User: What surface does this nanobody cover on its target, a helix-turn-helix transcriptional regulator from Atopobiaceae?

Target: MLHAMQIIPDVARTHVCTQVEVDMRSMLKVRLFEADMSQKELAERVGVSKDTVWRWTTDEGVGSMTLRRAVEVSEVLGCDVDGQFGLFRR

Starting nanobody: QVQLQESGGGLVQAGSSLRLACAATGSSISDYSMGWYRQAPGKQRGMVAIITSGGNTMYADSVKGRFTISRDNAKNTVYLQMNSLKPEDTATYYCHARLPYRYRVRGGNYHYWGQGTQVTVSS

Predicted complex (target, then binder):
Amino acid sequence: MLHAMQIIPDVARTHVCTQVEVDMRSMLKVRLFEADMSQKELAERVGVSKDTVWRWTTDEGVGSMTLRRAVEVSEVLGCDVDGQFGLFRR
Amino acid sequence: QVQLQESGGGLVQAGSSLRLACAATGSSISDYSMGWYRQAPGKQRGMVAIITSGGNTMYADSVKGRFTISRDNAKNTVYLQMNSLKPEDTATYYCHARLPYRYRVRGGNYHYWGQGTQVTVSS
């Protein structure tokens, strides 16, 4: 299990709005197709709803994935969290 | 272990066609998801087309209707038919094999890549 217990202390410590507009592109549909796995099967293996997996396949929704979920998904799919074969691109 | 060798690239005029081939050795590709990816200078490598072991296909939106991926498991080869080529299709094209999850080896690679073949489309 990834050490996801420490979530962004700097952001939690300050409420100065540090809005960073990050254009994220979801790569989850590609990773699923490469692994020959359906969204339904991923949802079952990770223990989330199909709607949650669908949201993660959209550019607007991929950023809602927690670090814990990203590690779980990457382990199930046999891919990386980020980078060339990650779950998203910037 | 699978080794991949691309061929069929070249310099062509816009509107032309090319057919890329990817010959695999070392292992049968029949259980692999196979794909074509491309990378232009200064850009990240991006998916062009994927074909699963069952024959289902996915295409990048920019190539739908113009490119067709196919596989011939008897020849251990994957093809990319590229029609109506545009200057924007200029890139190095890489063949890709994805190790099925059921054959995963702890600490092993999930991805196998060819060396790439250059496609240049002039206007």

Expert: It covers a helical patch around the target's Val30, Phe33, Glu34 and Ala35, the adjoining Asp36, and a second stretch including Val76, Leu77, Gly78 and Phe85. The binder uses all three CDRs and some framework. Numbering runs sequentially along each chain, not by an antibody scheme. Every structure and outcome here is a computed prediction, not a measurement.

User: The first round edits the binder's CDR2 with p.Asn56Gln. What happens?

Expert: Predicted binding is essentially unchanged, so the starting design remains the incumbent, the best so far. Either amide only grazes the target's Phe33.

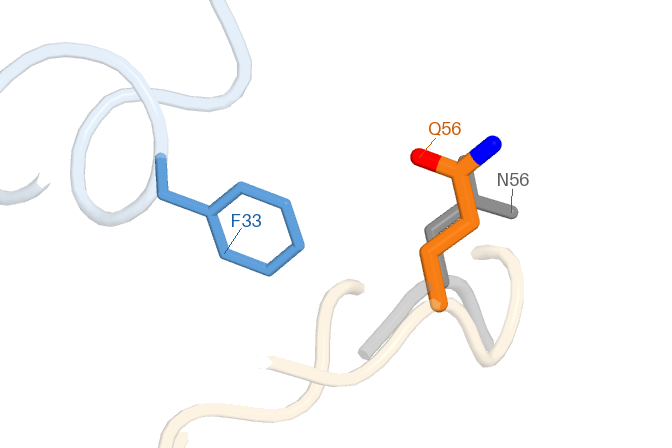
The edit p.Asn56Gln beside target Phe33, with the old side chain gray, the new one orange and target residues blue. These views use one predicted model apiece and draw its polar contacts as dashes; some don't hold up in repeat predictions, and the text doesn't count them.

User: And p.Ser33Gly/p.Met58Leu/p.Tyr110Phe, one edit in each CDR?

Expert: That is a poorer predicted binder, with no reliable placement on the target. In the incumbent, Ser33 hydrogen-bonds to the target's Glu34 backbone, Met58 lies against Val30 and Phe33, and Tyr110 rests on Gly78. Glycine removes Ser33's hydroxyl and leucine branches where methionine flexes, but no edit can be singled out.

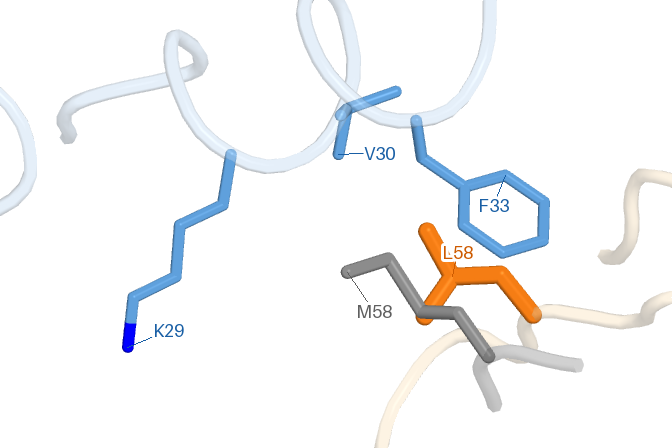
The edit p.Met58Leu with target Lys29, Val30 and Phe33.

User: What about p.Ser33Tyr alone?

Expert: It gives a much poorer predicted binder, without a dependable pose. Serine sits close enough to bond to the target's Glu34 backbone, so there is probably little room for a ring.

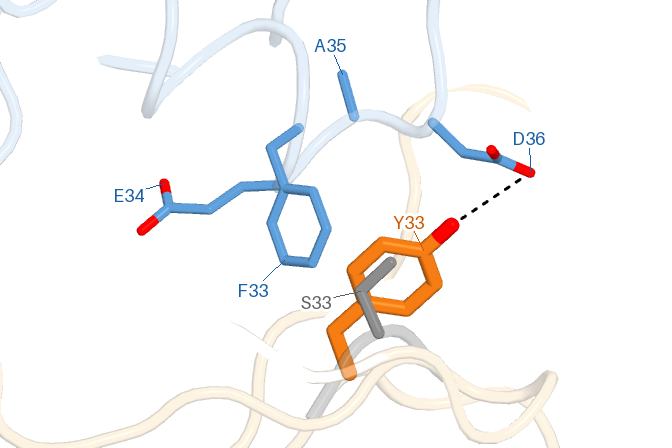
The edit p.Ser33Tyr with target Phe33 through Asp36.

User: Next is p.Ser33His/p.Arg104Ala, in CDR1 and CDR3.

Expert: The pair makes a poorer predicted binder, whose position is uncertain. Histidine may crowd the spot where serine meets the target's Glu34, though the binder also gives up Arg104, which brushes the target's Glu75.

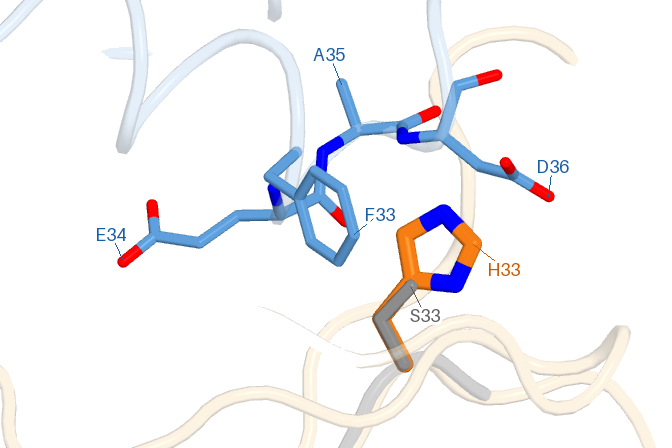
The edit p.Ser33His, overlaid on the earlier pose, with target Phe33 through Asp36.

User: How does p.Ile50Thr fare in CDR2?

Expert: This is a far poorer predicted binder. Ile50 nestles against the target's Phe33 and Glu34, while the variant finds no convincing pose. Threonine keeps the branching but is smaller and polar, which likely suits the aromatic ring less.

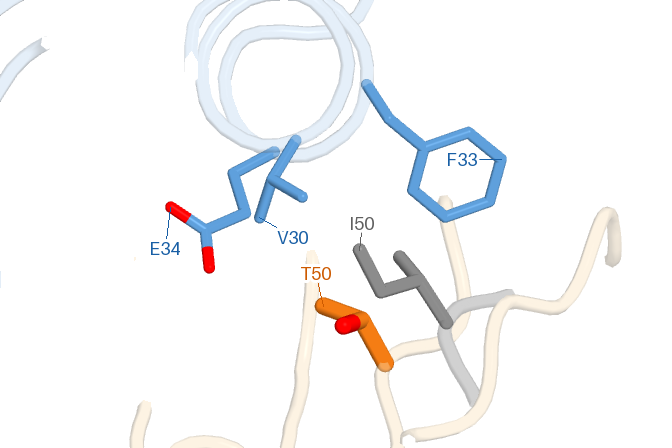
The edit p.Ile50Thr with target Val30, Phe33 and Glu34.

User: And p.Asn56Thr?

Expert: It is neither a better nor a poorer predicted binder, so the incumbent stays. Threonine sits more snugly against the target's Phe33 than asparagine does, apparently too peripheral a gain to matter.

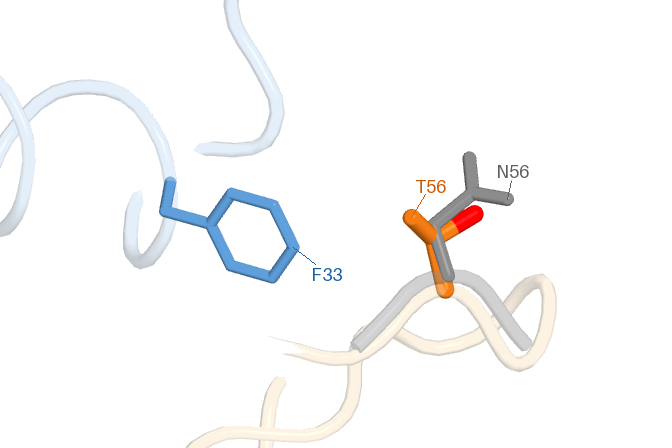
The edit p.Asn56Thr with target Phe33.

User: What comes of p.Ile50Phe/p.Tyr110Trp?

Expert: A poorer predicted binder results, with no trustworthy pose. Both side chains grow, one facing the target's Phe33 and Glu34, the other its Gly78. Either could be too bulky.

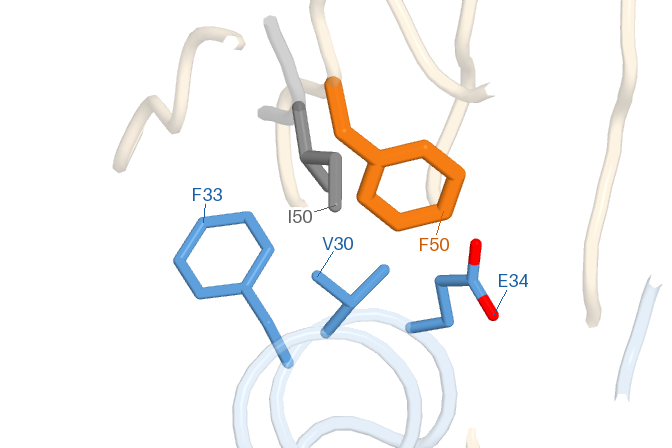
The edit p.Ile50Phe with target Val30, Phe33 and Glu34.

User: Now p.Ser33Arg/p.Ser53Thr/p.Tyr110Ile, across the three CDRs?

Expert: That makes a much poorer predicted binder, which cannot be placed reliably. The incumbent's Ser53 only skims the target's Asp36, and Tyr110 covers Gly78. Arginine might seem a match for the target's Glu34, but serine's partner there is the backbone. Crowding is plausible, though not isolated.

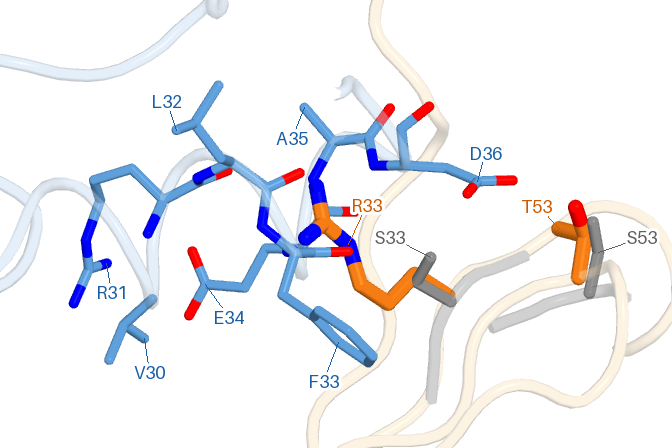
The edits p.Ser33Arg/p.Ser53Thr, overlaid on the earlier pose, with target Val30 through Asp36.

User: And p.Thr52Tyr/p.Arg98Leu/p.Tyr101Pro, in CDR2 and CDR3?

Expert: This too is a far poorer predicted binder with an unresolved pose. Originally, Thr52 meets the target's Phe33 and Asp36, Arg98 lies along Glu34 and Ala35 while bonding to Leu77's backbone, and Tyr101 touches Val76. Added bulk, lost charge or proline's rigidity could each contribute.

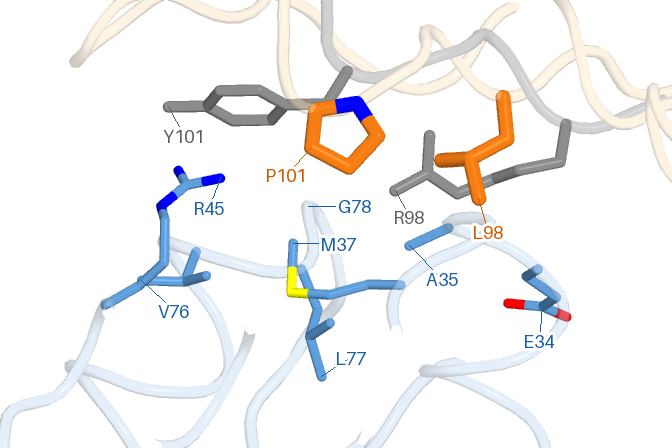
The edits p.Arg98Leu/p.Tyr101Pro with target Glu34, Ala35, Val76, Leu77 and nearby residues.

User: What does p.Ile50Gln do?

Expert: It yields a much poorer predicted binder, again without a credible pose. As with threonine, a polar group replaces hydrocarbon beside the target's Phe33, suggesting that this spot needs a nonpolar partner.

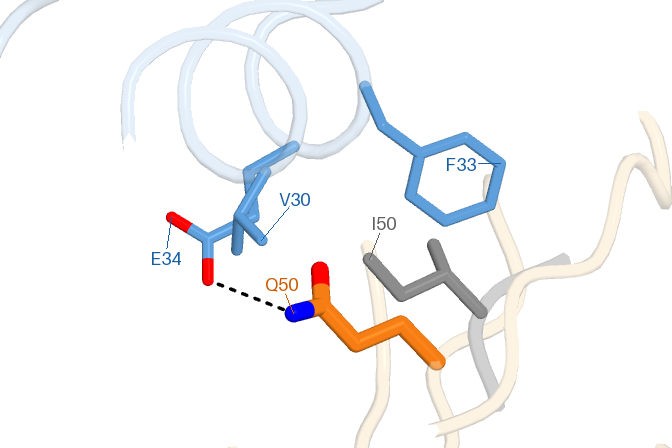
The edit p.Ile50Gln with target Val30, Phe33 and Glu34.

User: How about p.Pro100Ser/p.Gly108Arg, both in CDR3?

Expert: That is a far better predicted binder and becomes the incumbent. Neither original residue has a steady contact. Ser100 now brushes the target's Ala35 and Asp36, Arg108 has no lasting partner, and the binder's Ser53 gains a hydrogen bond to Asp36. Replacing a proline and a glycine may let the loop settle differently, but the credit cannot be divided.

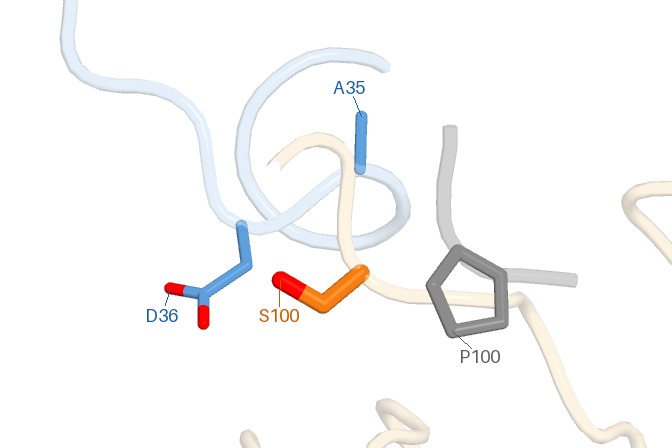
The edit p.Pro100Ser with target Ala35 and Asp36.

User: On that background, p.His96Lys/p.Arg98Lys/p.Tyr101Leu in CDR3?

Expert: The result is a far poorer predicted binder. The incumbent's Tyr101 now lies against the target's Ala35, Met37 and Arg45, bonding to Arg45 and, backbone to backbone, to Ala35. Leu101 touches Ala35, Met37 and Leu77 but loses those bonds. Lys96 turns a light touch on the target's Glu34 into a salt bridge, yet approaches its positive Arg31. Lys98 keeps arginine's contacts and adds a bond to Gly78's backbone, while Tyr110 leaves Gly78. Lost bonds and repulsion are both plausible causes.

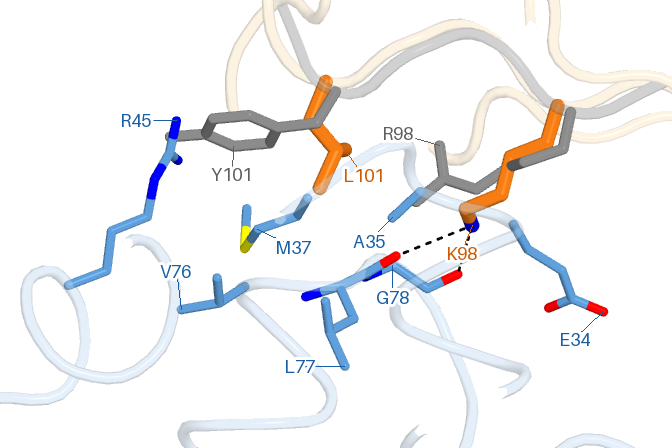
The edits p.Arg98Lys/p.Tyr101Leu with target Glu34, Ala35, Met37, Arg45, Leu77 and nearby residues.

User: And p.Tyr103Pro, further along CDR3?

Expert: It is a poorer predicted binder, although neither residue holds a steady contact. The binder's Ser53 and Arg102 lose their hydrogen bond and salt bridge to the target's Asp36, despite new packing on Phe33 and Phe85. Proline may distort the loop.

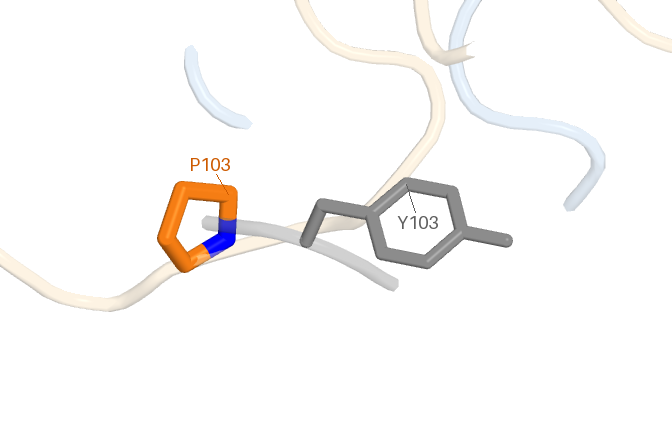
The edit p.Tyr103Pro, with the old binder overlaid on the new pose and no target residue near enough to draw.

User: What about p.Tyr101Trp/p.Asn109Lys/p.Tyr110Ile, all in CDR3?

Expert: This better predicted binder takes over as incumbent. Trp101 retains tyrosine's packing and the backbone bond to the target's Ala35. It drops the bond to Arg45 but reaches Glu41, bonding to it and to Asp36's backbone. Position 109 still has no steady contact, and Ile110 loosens from Gly78. The broader ring is a likely contributor, though it is not tested alone.

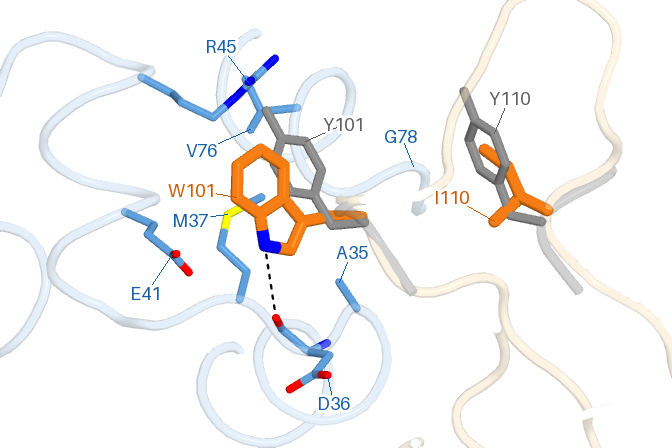
The edits p.Tyr101Trp/p.Tyr110Ile with target Ala35, Asp36, Met37, Glu41, Arg45, Val76 and Gly78.

User: What does p.Arg98Lys do by itself?

Expert: Predicted binding stays about level, and the incumbent stands. Lysine preserves the contacts with the target's Glu34, Ala35 and Leu77 and adds a bond to Gly78's backbone, while Trp101 loses its bond to Glu41. So this edit probably does not explain the earlier triple's decline.

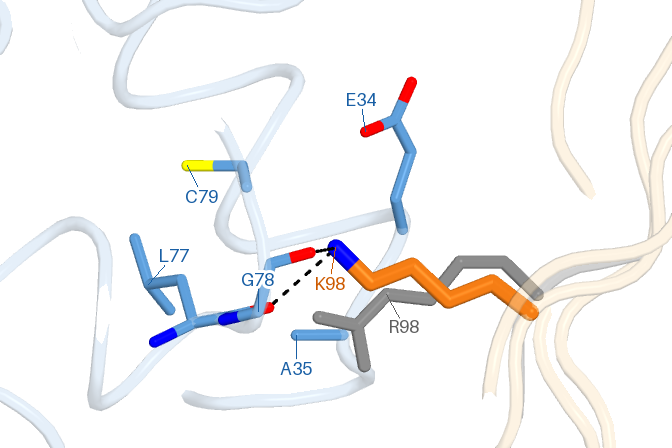
The edit p.Arg98Lys with target Glu34, Ala35 and Leu77 through Cys79.

User: And p.Arg104Gly?

Expert: It is a comparable predicted binder and is not carried forward. Glycine gives up arginine's bonds to the backbone of the target's Glu75 and Val76, and Trp101's bond to Glu41 goes too. These bonds appear dispensable.

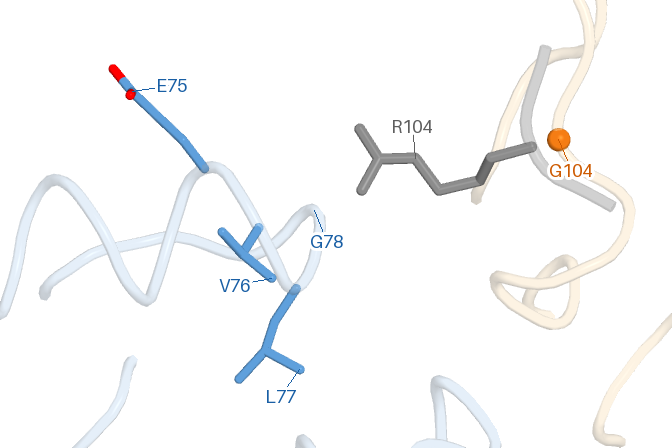
The edit p.Arg104Gly with target Glu75 through Gly78.

User: Next, p.His96Asn/p.Ser100Met/p.Trp101Val in CDR3?

Expert: Together they make a much poorer predicted binder. Val101 keeps only the target's Ala35 and Met37, losing tryptophan's hydrogen bonds and reach. Met100 presses on Asp36, which the binder's Thr52 and Ser53 release. Asn96 grazes Phe85, where histidine has no steady contact, and Arg98 gains a salt bridge to Glu34. Losing the ring may matter most, but that is an inference.

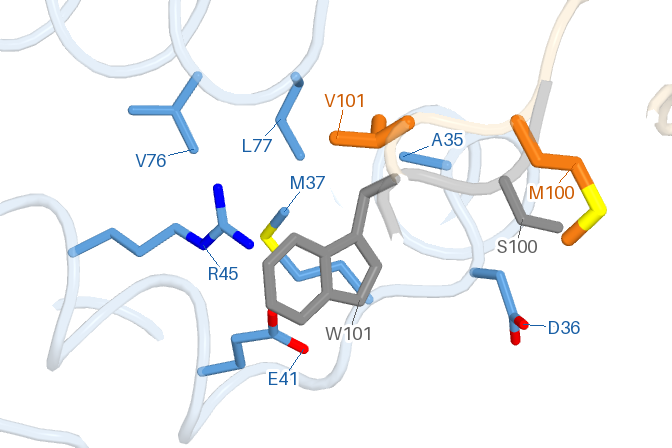
The edits p.Ser100Met/p.Trp101Val with target Ala35, Asp36, Met37, Glu41, Arg45 and nearby residues.

User: How does p.Arg98Ala fare?

Expert: It is a better predicted binder, and the new incumbent. Alanine keeps contact with the target's Glu34 but surrenders Ala35 and the bond to Leu77, and Arg104 loses its bond to Val76. Meanwhile the binder's Ser33 bonds to Phe33's backbone, Asn56 closes on Phe33, and His96 settles against Glu34. Removing a long side chain, which lysine does not achieve, may let the neighbours seat better.

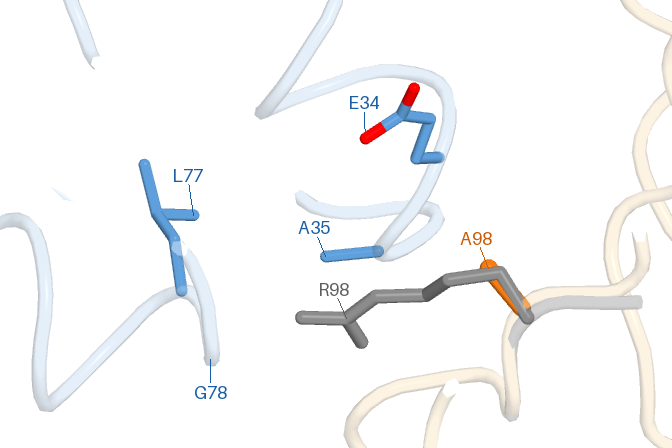
The edit p.Arg98Ala with target Glu34, Ala35, Leu77 and Gly78.

User: And p.Ile50Pro?

Expert: That gives a poorer predicted binder. Proline touches the target's Phe33 just as isoleucine does, so the contacts do not explain the drop. It may strain the binder's backbone.

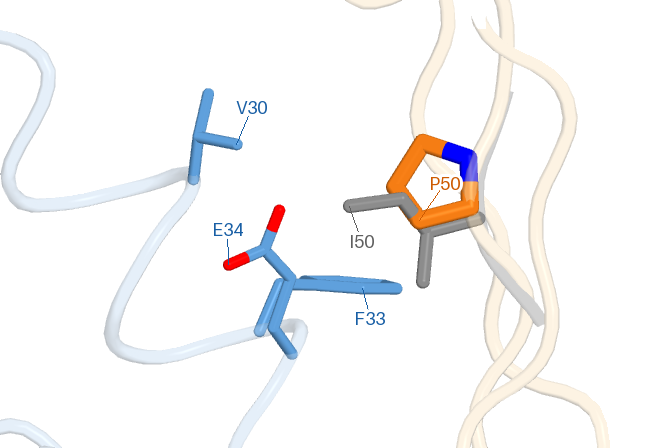
The edit p.Ile50Pro with target Val30, Phe33 and Glu34.

User: Which design is best overall?

Expert: The one carrying p.Arg98Ala/p.Pro100Ser/p.Tyr101Trp/p.Gly108Arg/p.Asn109Lys/p.Tyr110Ile. It is a far better predicted binder than the start, with a confidently modelled interface.

Final nanobody: QVQLQESGGGLVQAGSSLRLACAATGSSISDYSMGWYRQAPGKQRGMVAIITSGGNTMYADSVKGRFTISRDNAKNTVYLQMNSLKPEDTATYYCHAALSWRYRVRGRKIHYWGQGTQVTVSS

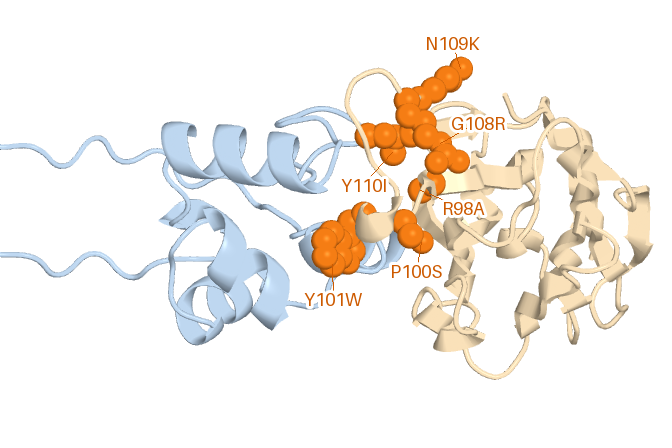
The final complex, with the target pale blue, the binder pale orange and side chains that differ from the start as orange spheres.

User: So what does this target want from a binder?

Expert: The predictions favor a close fit around the target's Phe33 to Asp36. The binder's Ile50, Thr52, Asn56 and Met58 surround Phe33, with Met47 on Val30. Position 50 does best with isoleucine, while 56 tolerates other polar residues. Small side chains, Ser33 and Ala98, suit the approach to Glu34, which also takes a hydrogen bond from the binder's Tyr37.

At binder position 101, the predictions favor a large aromatic, with tryptophan spanning the target's Ala35, Met37, Glu41 and Arg45. Ser100 and Arg108 are favored as a pair. The binder's framework Arg45 and Trp113 cover the target's Phe85, though no round tests them.

The predictions argue against bulk at binder position 33, polar residues at 50, and proline at 50 or 103. Less certainly, they disfavor aliphatic replacements at 101 and lysine at 96, near the target's Arg31. An added salt bridge or hydrogen bond does not by itself make a better predicted binder.